A binder for this site on the Actinomadura proteasome lid subunit RPN8/RPN11 faces a mixed surface. Aromatic side chains project from a helix among acidic and polar neighbors, and a nearby loop offers both hydrocarbon and backbone groups. Covering such a surface means trading contacts with water for contacts with protein. All structures and outcomes here are computed, and none has been measured.

Target: MLTIERAIVDKIIAHARADHPDEACGIVAGPEGSDRPARFIPMTNAERSPTYHSFDNDEWFRVANEMFDNDEEMIVHYHSHTSTEAYPSRTDLDYLRSSLADPRVHRVIVSTQAPDEVEFRSYLLVDGEPVEEEVQIVESYG

Starting nanobody: EVQLVESGGGLVQAGGSLRLSCVASGINGRFIGAAWYRQPPGNERDWVATIKFRWKDYADSVKGRFTVSRDNAKNTLYLQMNSLEPEDTATYYCWDGLQDIWGQGTLVTVSS

Folding the sequences together gives this model.
């Protein structure tokens, strides 16, 4: 289950809408070991593509170093789909099945396919396969 | 520019141990996201171990025998290899995932 503040969900959706028809991507960082998304970090999609996303390398390098220095970790990785539903694409699945995907990271996909009714779904890796999890939106962490 | 240099390879008897080092030259060689790969003679390059922030993972064939670690003060990535088997014979490569750069490799030969 992903527990996440409404304010952060709203920022993710706003980013996805702003970048449409290109895919948006980013991170929500949090304290190491907390499983609490705390710091919204929108990233530049280096592909500038409606069907692909990747972080800008220089930006990711700076963000990763900042997170490392602050004892943070990636709690959520998010990206958007602009013409398909909120489900991992073949490219997403290829990455998620690789030896490089941390299975503890919540994989959020937002679909802006229907601009008036944005989908927001979250997945975890279970035995190398993405499994949809419940999203609990809260006003604040207790 | 960052360059990666592996060392610590060599000839070792089965059951022995080696520690491989990968030293990053330059300002930003911290190995925040990094991996070890190996290429057995005549075969494809295989994944061995990953370290990302504090998360670590290993190929099934080396789990429990190999340990990946980093020393931020020395800009060095390590692979501690214990209980070595002849099947571990390969050229070992380090990879910095943040910068997508590879070392030149260090040869490990495990004899019976």
């Amino acid at each position: 289950m992903l527990t996440i503040e409404r304010a952060i969900v709203d920022k993710i959706i706003a980013h996805a809408r702003a970048d449409h028809p290109d895919e948006a991507c980013g991170i929500v960082a949090g304290p190491e070991g907390s499983d609490r998304p705390a710091r919204f970090i929108p990233m530049t999609n280096a592909e500038r593509s409606p069907t692909y996303h990747s972080f800008d390398n220089d930006e990711w390098f700076r963000v990763a170093n900042e997170m490392f220095d602050n004892d943070e970790e990636m709690i959520v990785h998010y990206h958007s789909h602009t013409s398909t539903e909120a489900y991992p694409s073949r490219t997403d699945l290829d990455y998620l099945r690789s030896s490089l995907a941390d299975p503890r990271v919540h994989r959020v996909i937002v679909s802006t396919q229907a601009p008036d009714e944005v989908e927001f779904r979250s997945y975890l890796l279970v035995d190398g396969e993405p499994v949809e999890e419940e999203v609990q939106i809260v006003e604040s962490y207790g | 520019e960052v360059q990666l240099v592996e060392s610590g390879g060599g000839l070792v008897q089965a059951g022995g141990s080696l520690r491989l080092s990968c030293v990053a030259s330059g300002i930003n060689g911290r190995f925040i996201g990094a991996a070890w790969y190996r290429q057995p003679p005549g075969n494809e390059r295989d994944w061995v171990a990953t370290i990302k922030f504090r998360w670590k993972d290993y190929a099934d064939s080396v789990k429990g025998r190999f340990t990946v670690s980093r020393d931020n003060a020395k800009n060095t990535l390590y692979l501690q290899m214990n209980s070595l088997e002849p099947e571990d014979t390969a050229t070992y490569y380090c990879w910095d995932g943040l910068q997508d750069i590879w070392g030149q490799g260090t040869l490990v030969t495990v004899s019976s």

Residues are numbered sequentially along each chain, without an antibody numbering scheme. Initially, the binder's CDR1 and CDR3 meet the target helix bearing F61 and F68, while CDR2 reaches both that helix and the loop around target L100. Each candidate is built from, and compared with, the incumbent, the best design so far.

## Candidate 1: positions 28, 53, 54 and 98

The variant with N28→D, F53→Y, R54→Y and L98→Q is predicted to bind far worse and is dropped. No reliable pose emerges. In the incumbent, binder N28 and L98 touch target F61, F53 lies against W60, A64, M67 and F68, and R54 forms a salt bridge with E32. Added polarity against nonpolar groups may be costly, but no single substitution can be blamed.

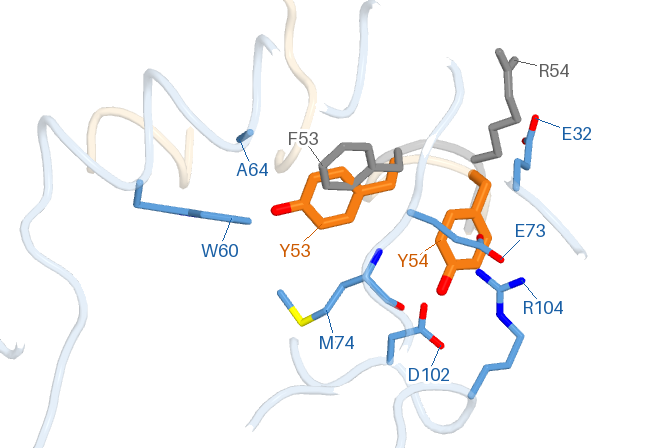
R54→Y and F53→Y, overlaid on the earlier pose near target E32, W60 and A64, with old side chains gray, new ones orange and target residues blue. Each close-up shows one of several predicted models, with close polar atoms joined by dashes; some don't hold up in repeat predictions, and the text doesn't count them.

## Candidate 2: position 32

Once I32→T is made, the binder is expected to grip the target far more loosely than the incumbent does. The CDR1 isoleucine rests against target N65 and F68; with threonine, the model cannot place the binder confidently. Threonine keeps the branched shape but is smaller and carries a hydroxyl, suggesting that this spot needs hydrocarbon bulk.

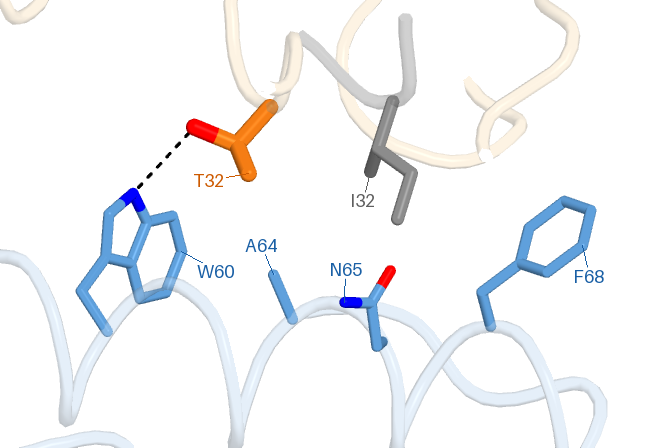
I32→T beside target W60, A64, N65 and F68.

## Candidate 3: position 28

With N28→M in CDR1, the target should find the binder an essentially unchanged partner. Asparagine touches target F61, whereas methionine makes no lasting contact. The original contact apparently contributes little, and the incumbent stays.

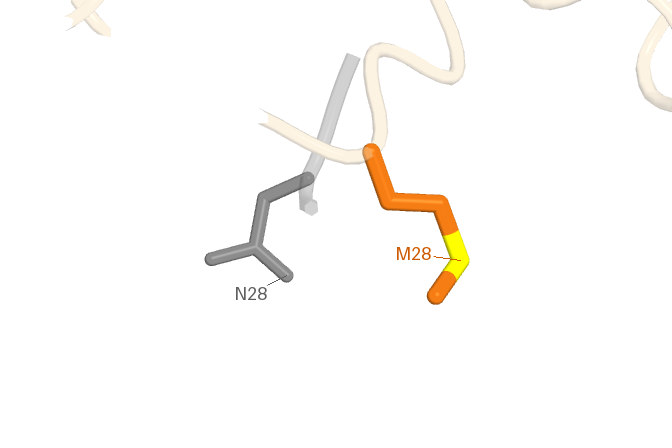
N28→M, with the old binder overlaid on the new pose and no target residue close enough to draw.

## Candidate 4: position 50

The T50→F variant is predicted to bind worse and is set aside. This CDR2 threonine hydrogen-bonds to the backbone of target S99. Phenylalanine contacts target L100 instead, but cannot make that bond, and its ring may be too bulky here.

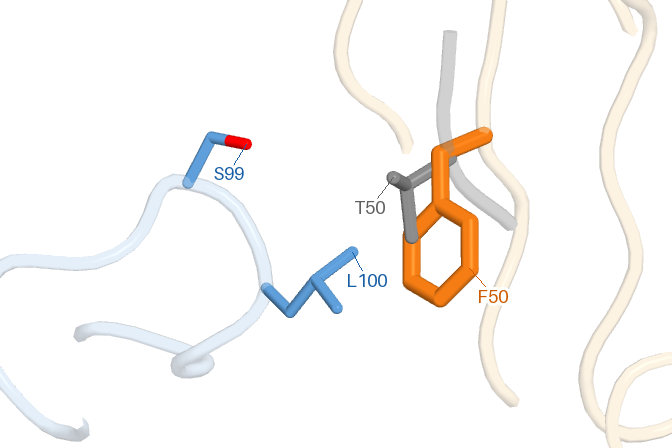
T50→F beside target S99 and L100.

## Candidate 5: position 52

After K52→L, the modelled grip tightens, and this candidate becomes the incumbent. The CDR2 lysine lies against target L100 and hydrogen-bonds to its backbone and to Y95. Leucine only grazes L100 and D102, while binder Y37 gains a hydrogen bond to target S99. Leucine's own contacts do not explain the gain; perhaps lysine's bonds fail to repay the cost of partly burying its charge.

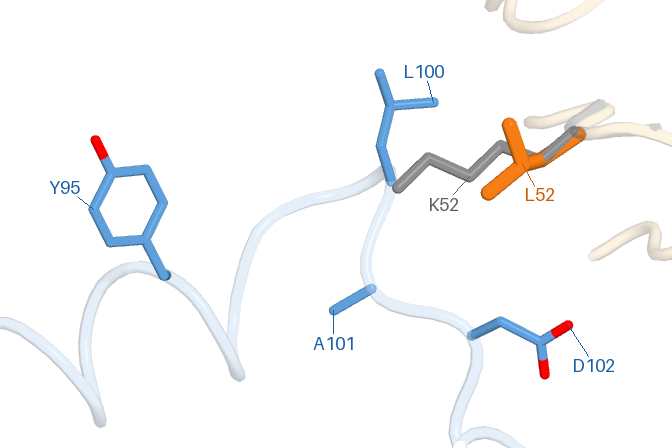
K52→L among target Y95, L100, A101 and D102.

## Candidate 6: position 53

Given F53→L, the target is predicted to find about as good a partner as before, so phenylalanine stays. Leucine retains target M67 and F68 but loses W60 and A64. Neighboring contacts shift, with binder R54 reaching target F68 as R30 and N72 leave it. This rearrangement may compensate for the smaller side chain.

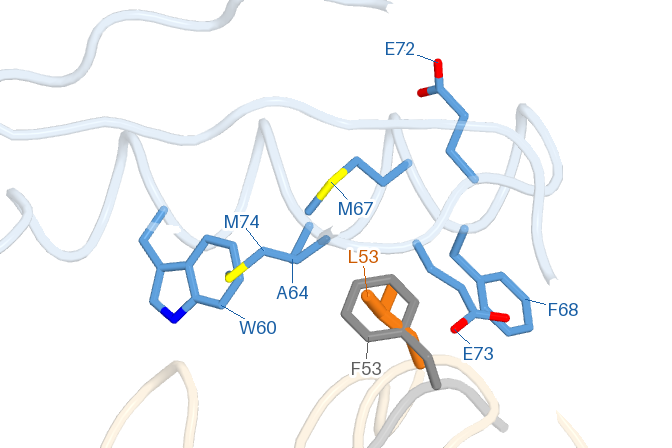
F53→L near target W60, A64, M67 and F68.

## Candidate 7: positions 53, 54, 55 and 99

Combining F53→V, R54→T, W55→L and Q99→Y gives far worse predicted binding, and the variant is discarded. Its pose is uncertain. Three consecutive CDR2 side chains shrink, including the tryptophan that covers target L100 through P103, while a ring replaces the glutamine beside target F61. Lost coverage is a plausible cause, although the effects cannot be separated.

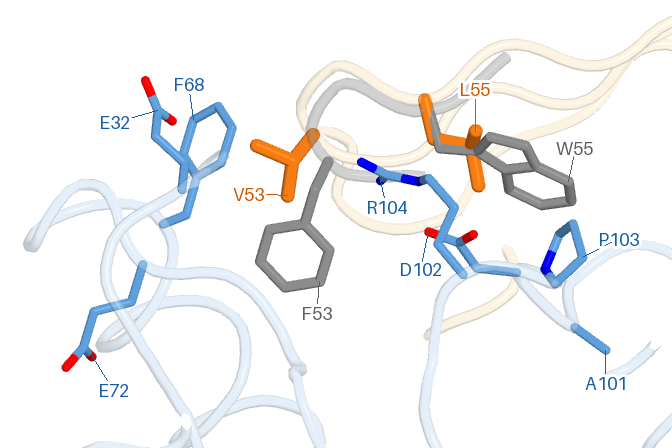
F53→V and W55→L, overlaid on the earlier pose near target F68, A101, D102 and P103.

## Candidate 8: position 99

With Q99→L in place, the binder is predicted to hold the target more tightly, making this the new incumbent. Both CDR3 side chains contact target F61, but leucine presumably suits the aromatic ring better than a polar amide does. Elsewhere, binder L52 gains contact with target Y52, and binder Y37 loses its bond to target S99.

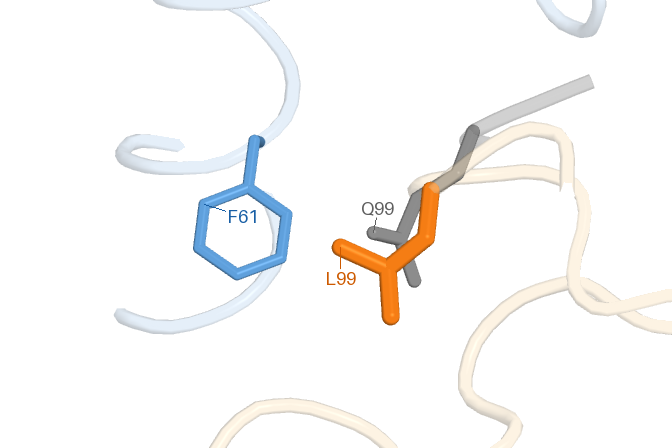
Q99→L beside target F61.

## Candidate 9: position 32

If I32→L is introduced, the target should find the binder a looser partner, so isoleucine remains. Both isomers contact target A64, N65 and F68. Farther away, binder Y37 and L98 gain contacts, while L52 and R70 lose them. Together with the threonine result, this suggests that shape matters here as well as hydrophobicity.

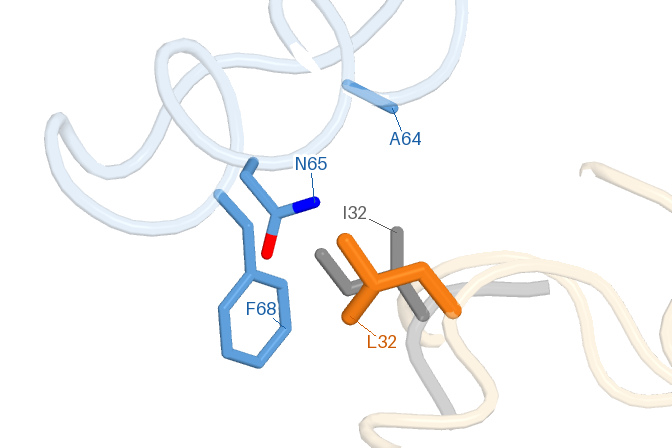
I32→L against target A64, N65 and F68.

## Candidate 10: position 28

The N28→I variant brings neither gain nor loss in predicted binding and is not retained. Isoleucine only brushes target F61, which asparagine contacts more fully. As with methionine, added hydrophobicity seems of little use when it scarcely reaches the target.

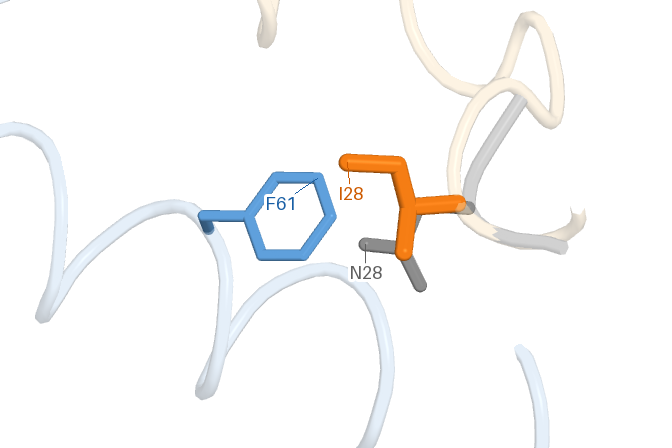
N28→I near target F61.

## Candidate 11: position 50

Once T50→N is made, the computed grip roughly matches the incumbent's, and threonine stays. By now, threonine makes only glancing contact with target S99 and L100. Asparagine and binder L52 both settle against L100, but binder W47 leaves target S99 and L52 leaves target Y52. These gains and losses appear to cancel.

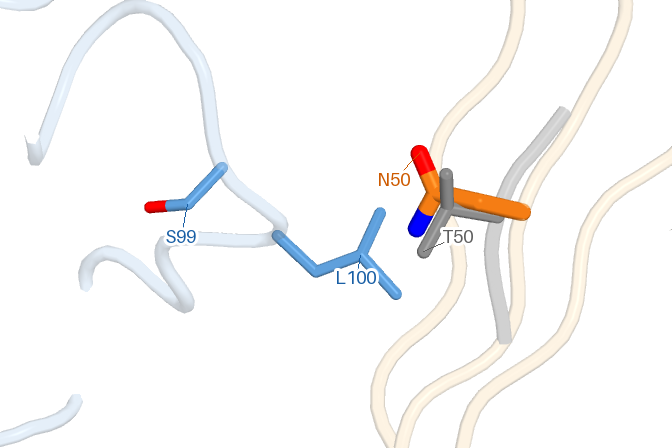
T50→N beside target S99 and L100.

## Candidate 12: positions 32, 53, 55 and 97

With I32→L, F53→Y, W55→I and G97→T, the target is expected to find a far looser partner, and the incumbent stands. No dependable pose is obtained. Leucine at 32 is already unfavorable alone. The other substitutions add a hydroxyl near the target helix, remove the ring covering the L100 loop, and enlarge a CDR3 glycine that skims target T51. Their separate costs are unknown.

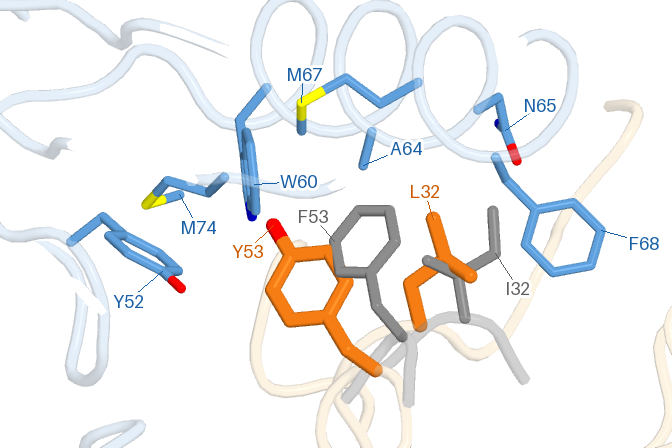
F53→Y and I32→L near target W60, A64, N65, M67 and F68.

## Candidate 13: positions 30, 32, 50 and 52

The variant carrying R30→Y, I32→V, T50→S and L52→Q binds far worse in the model and is rejected. Binder Y30 hydrogen-bonds to target D69 but forfeits arginine's salt bridge with it. V32 loses target N65, and Q52 loses target Y52. Although binder S50 bonds to the backbone of target S99, the new contacts evidently do not rescue the combination.

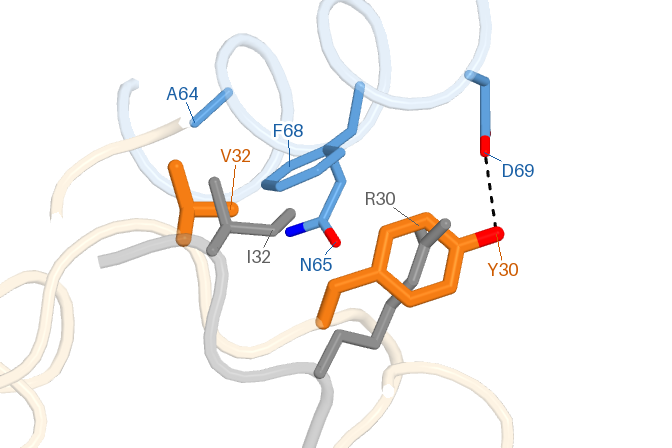
R30→Y and I32→V beside target A64, N65, F68 and D69.

## Candidate 14: positions 29, 33, 52 and 56

After G29→F, G33→F, L52→S and K56→I, the binder is predicted to grip more tightly and becomes the incumbent. Neither CDR1 glycine has a steady target contact, whereas F29 meets target F61 and F33 meets target L100. Binder S52 gives up target Y52 and grazes D102; position 56 remains out of contact. Binder L98 gains target W60, while N28, R70 and N72 lose their contacts. The added nonpolar packing is a likely explanation, but no substitution is tested alone.

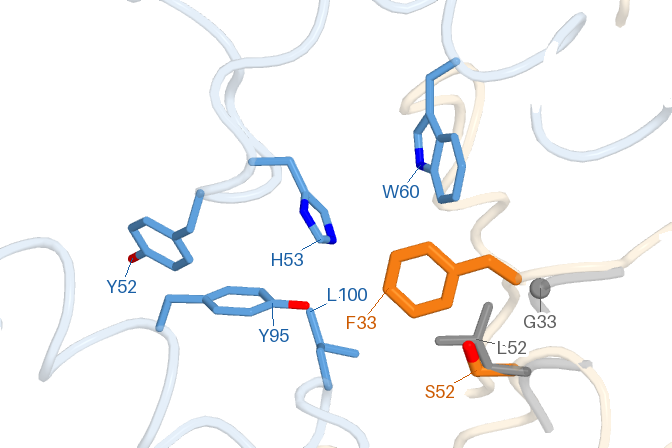
G33→F and L52→S near target Y52, W60, Y95 and L100.

## Candidate 15: position 99

If L99→Y is engineered in, the target should find a much looser partner, so leucine is kept. In the incumbent, L99 contacts target F61 and makes a backbone hydrogen bond to target N57. Tyrosine touches both residues but loses the bond, and binder R30 slips off target F68. The large ring may displace CDR3.

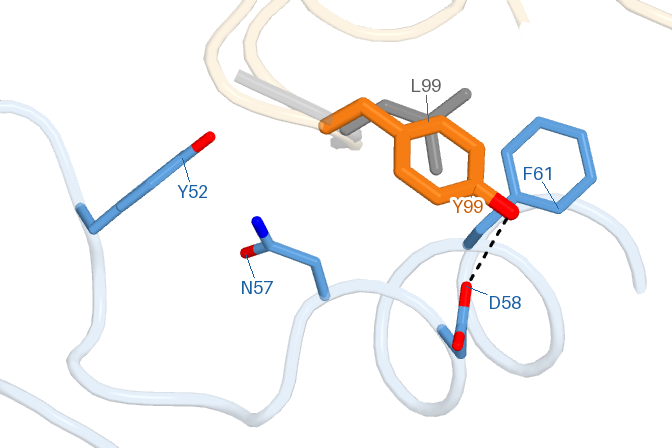
L99→Y among target Y52, N57, D58 and F61.

## What the target favors

The best design overall is candidate 14, predicted with a confident interface to bind far better than the starting nanobody. It carries G29→F, G33→F, K52→S (by way of leucine), K56→I and Q99→L.

Final nanobody: EVQLVESGGGLVQAGGSLRLSCVASGINFRFIFAAWYRQPPGNERDWVATISFRWIDYADSVKGRFTVSRDNAKNTLYLQMNSLEPEDTATYYCWDGLLDIWGQGTLVTVSS

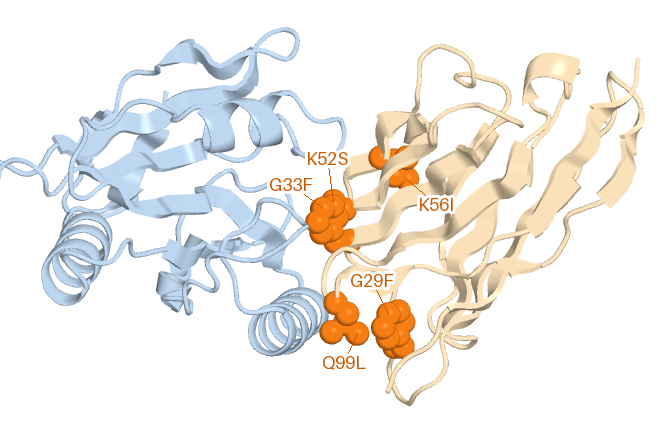
The final complex, with the target pale blue, the binder pale orange and side chains that differ from the start as orange spheres.

The predictions favor well-fitted nonpolar side chains around three target residues. Target F61 is covered by binder F29, L98 and L99; target F68 by I32 and F53; and target L100 by F33, W55 and W95. Single substitutions support isoleucine at 32 and leucine at 99, while 53 accepts phenylalanine or leucine. The support for F29, F33 and W55 is less direct.

Polar contacts border this core. Binder R30 pairs with target D69, R54 with target E73, and T50 with the backbone of target S99. Position 50 suits a modest polar side chain, position 52 fares better with leucine than with lysine and is serine in the best design, and position 28 gains nothing from methionine or isoleucine. The predictions disfavor threonine or leucine at 32, phenylalanine at 50 and tyrosine at 99, and they counsel caution about shrinking several CDR2 side chains together.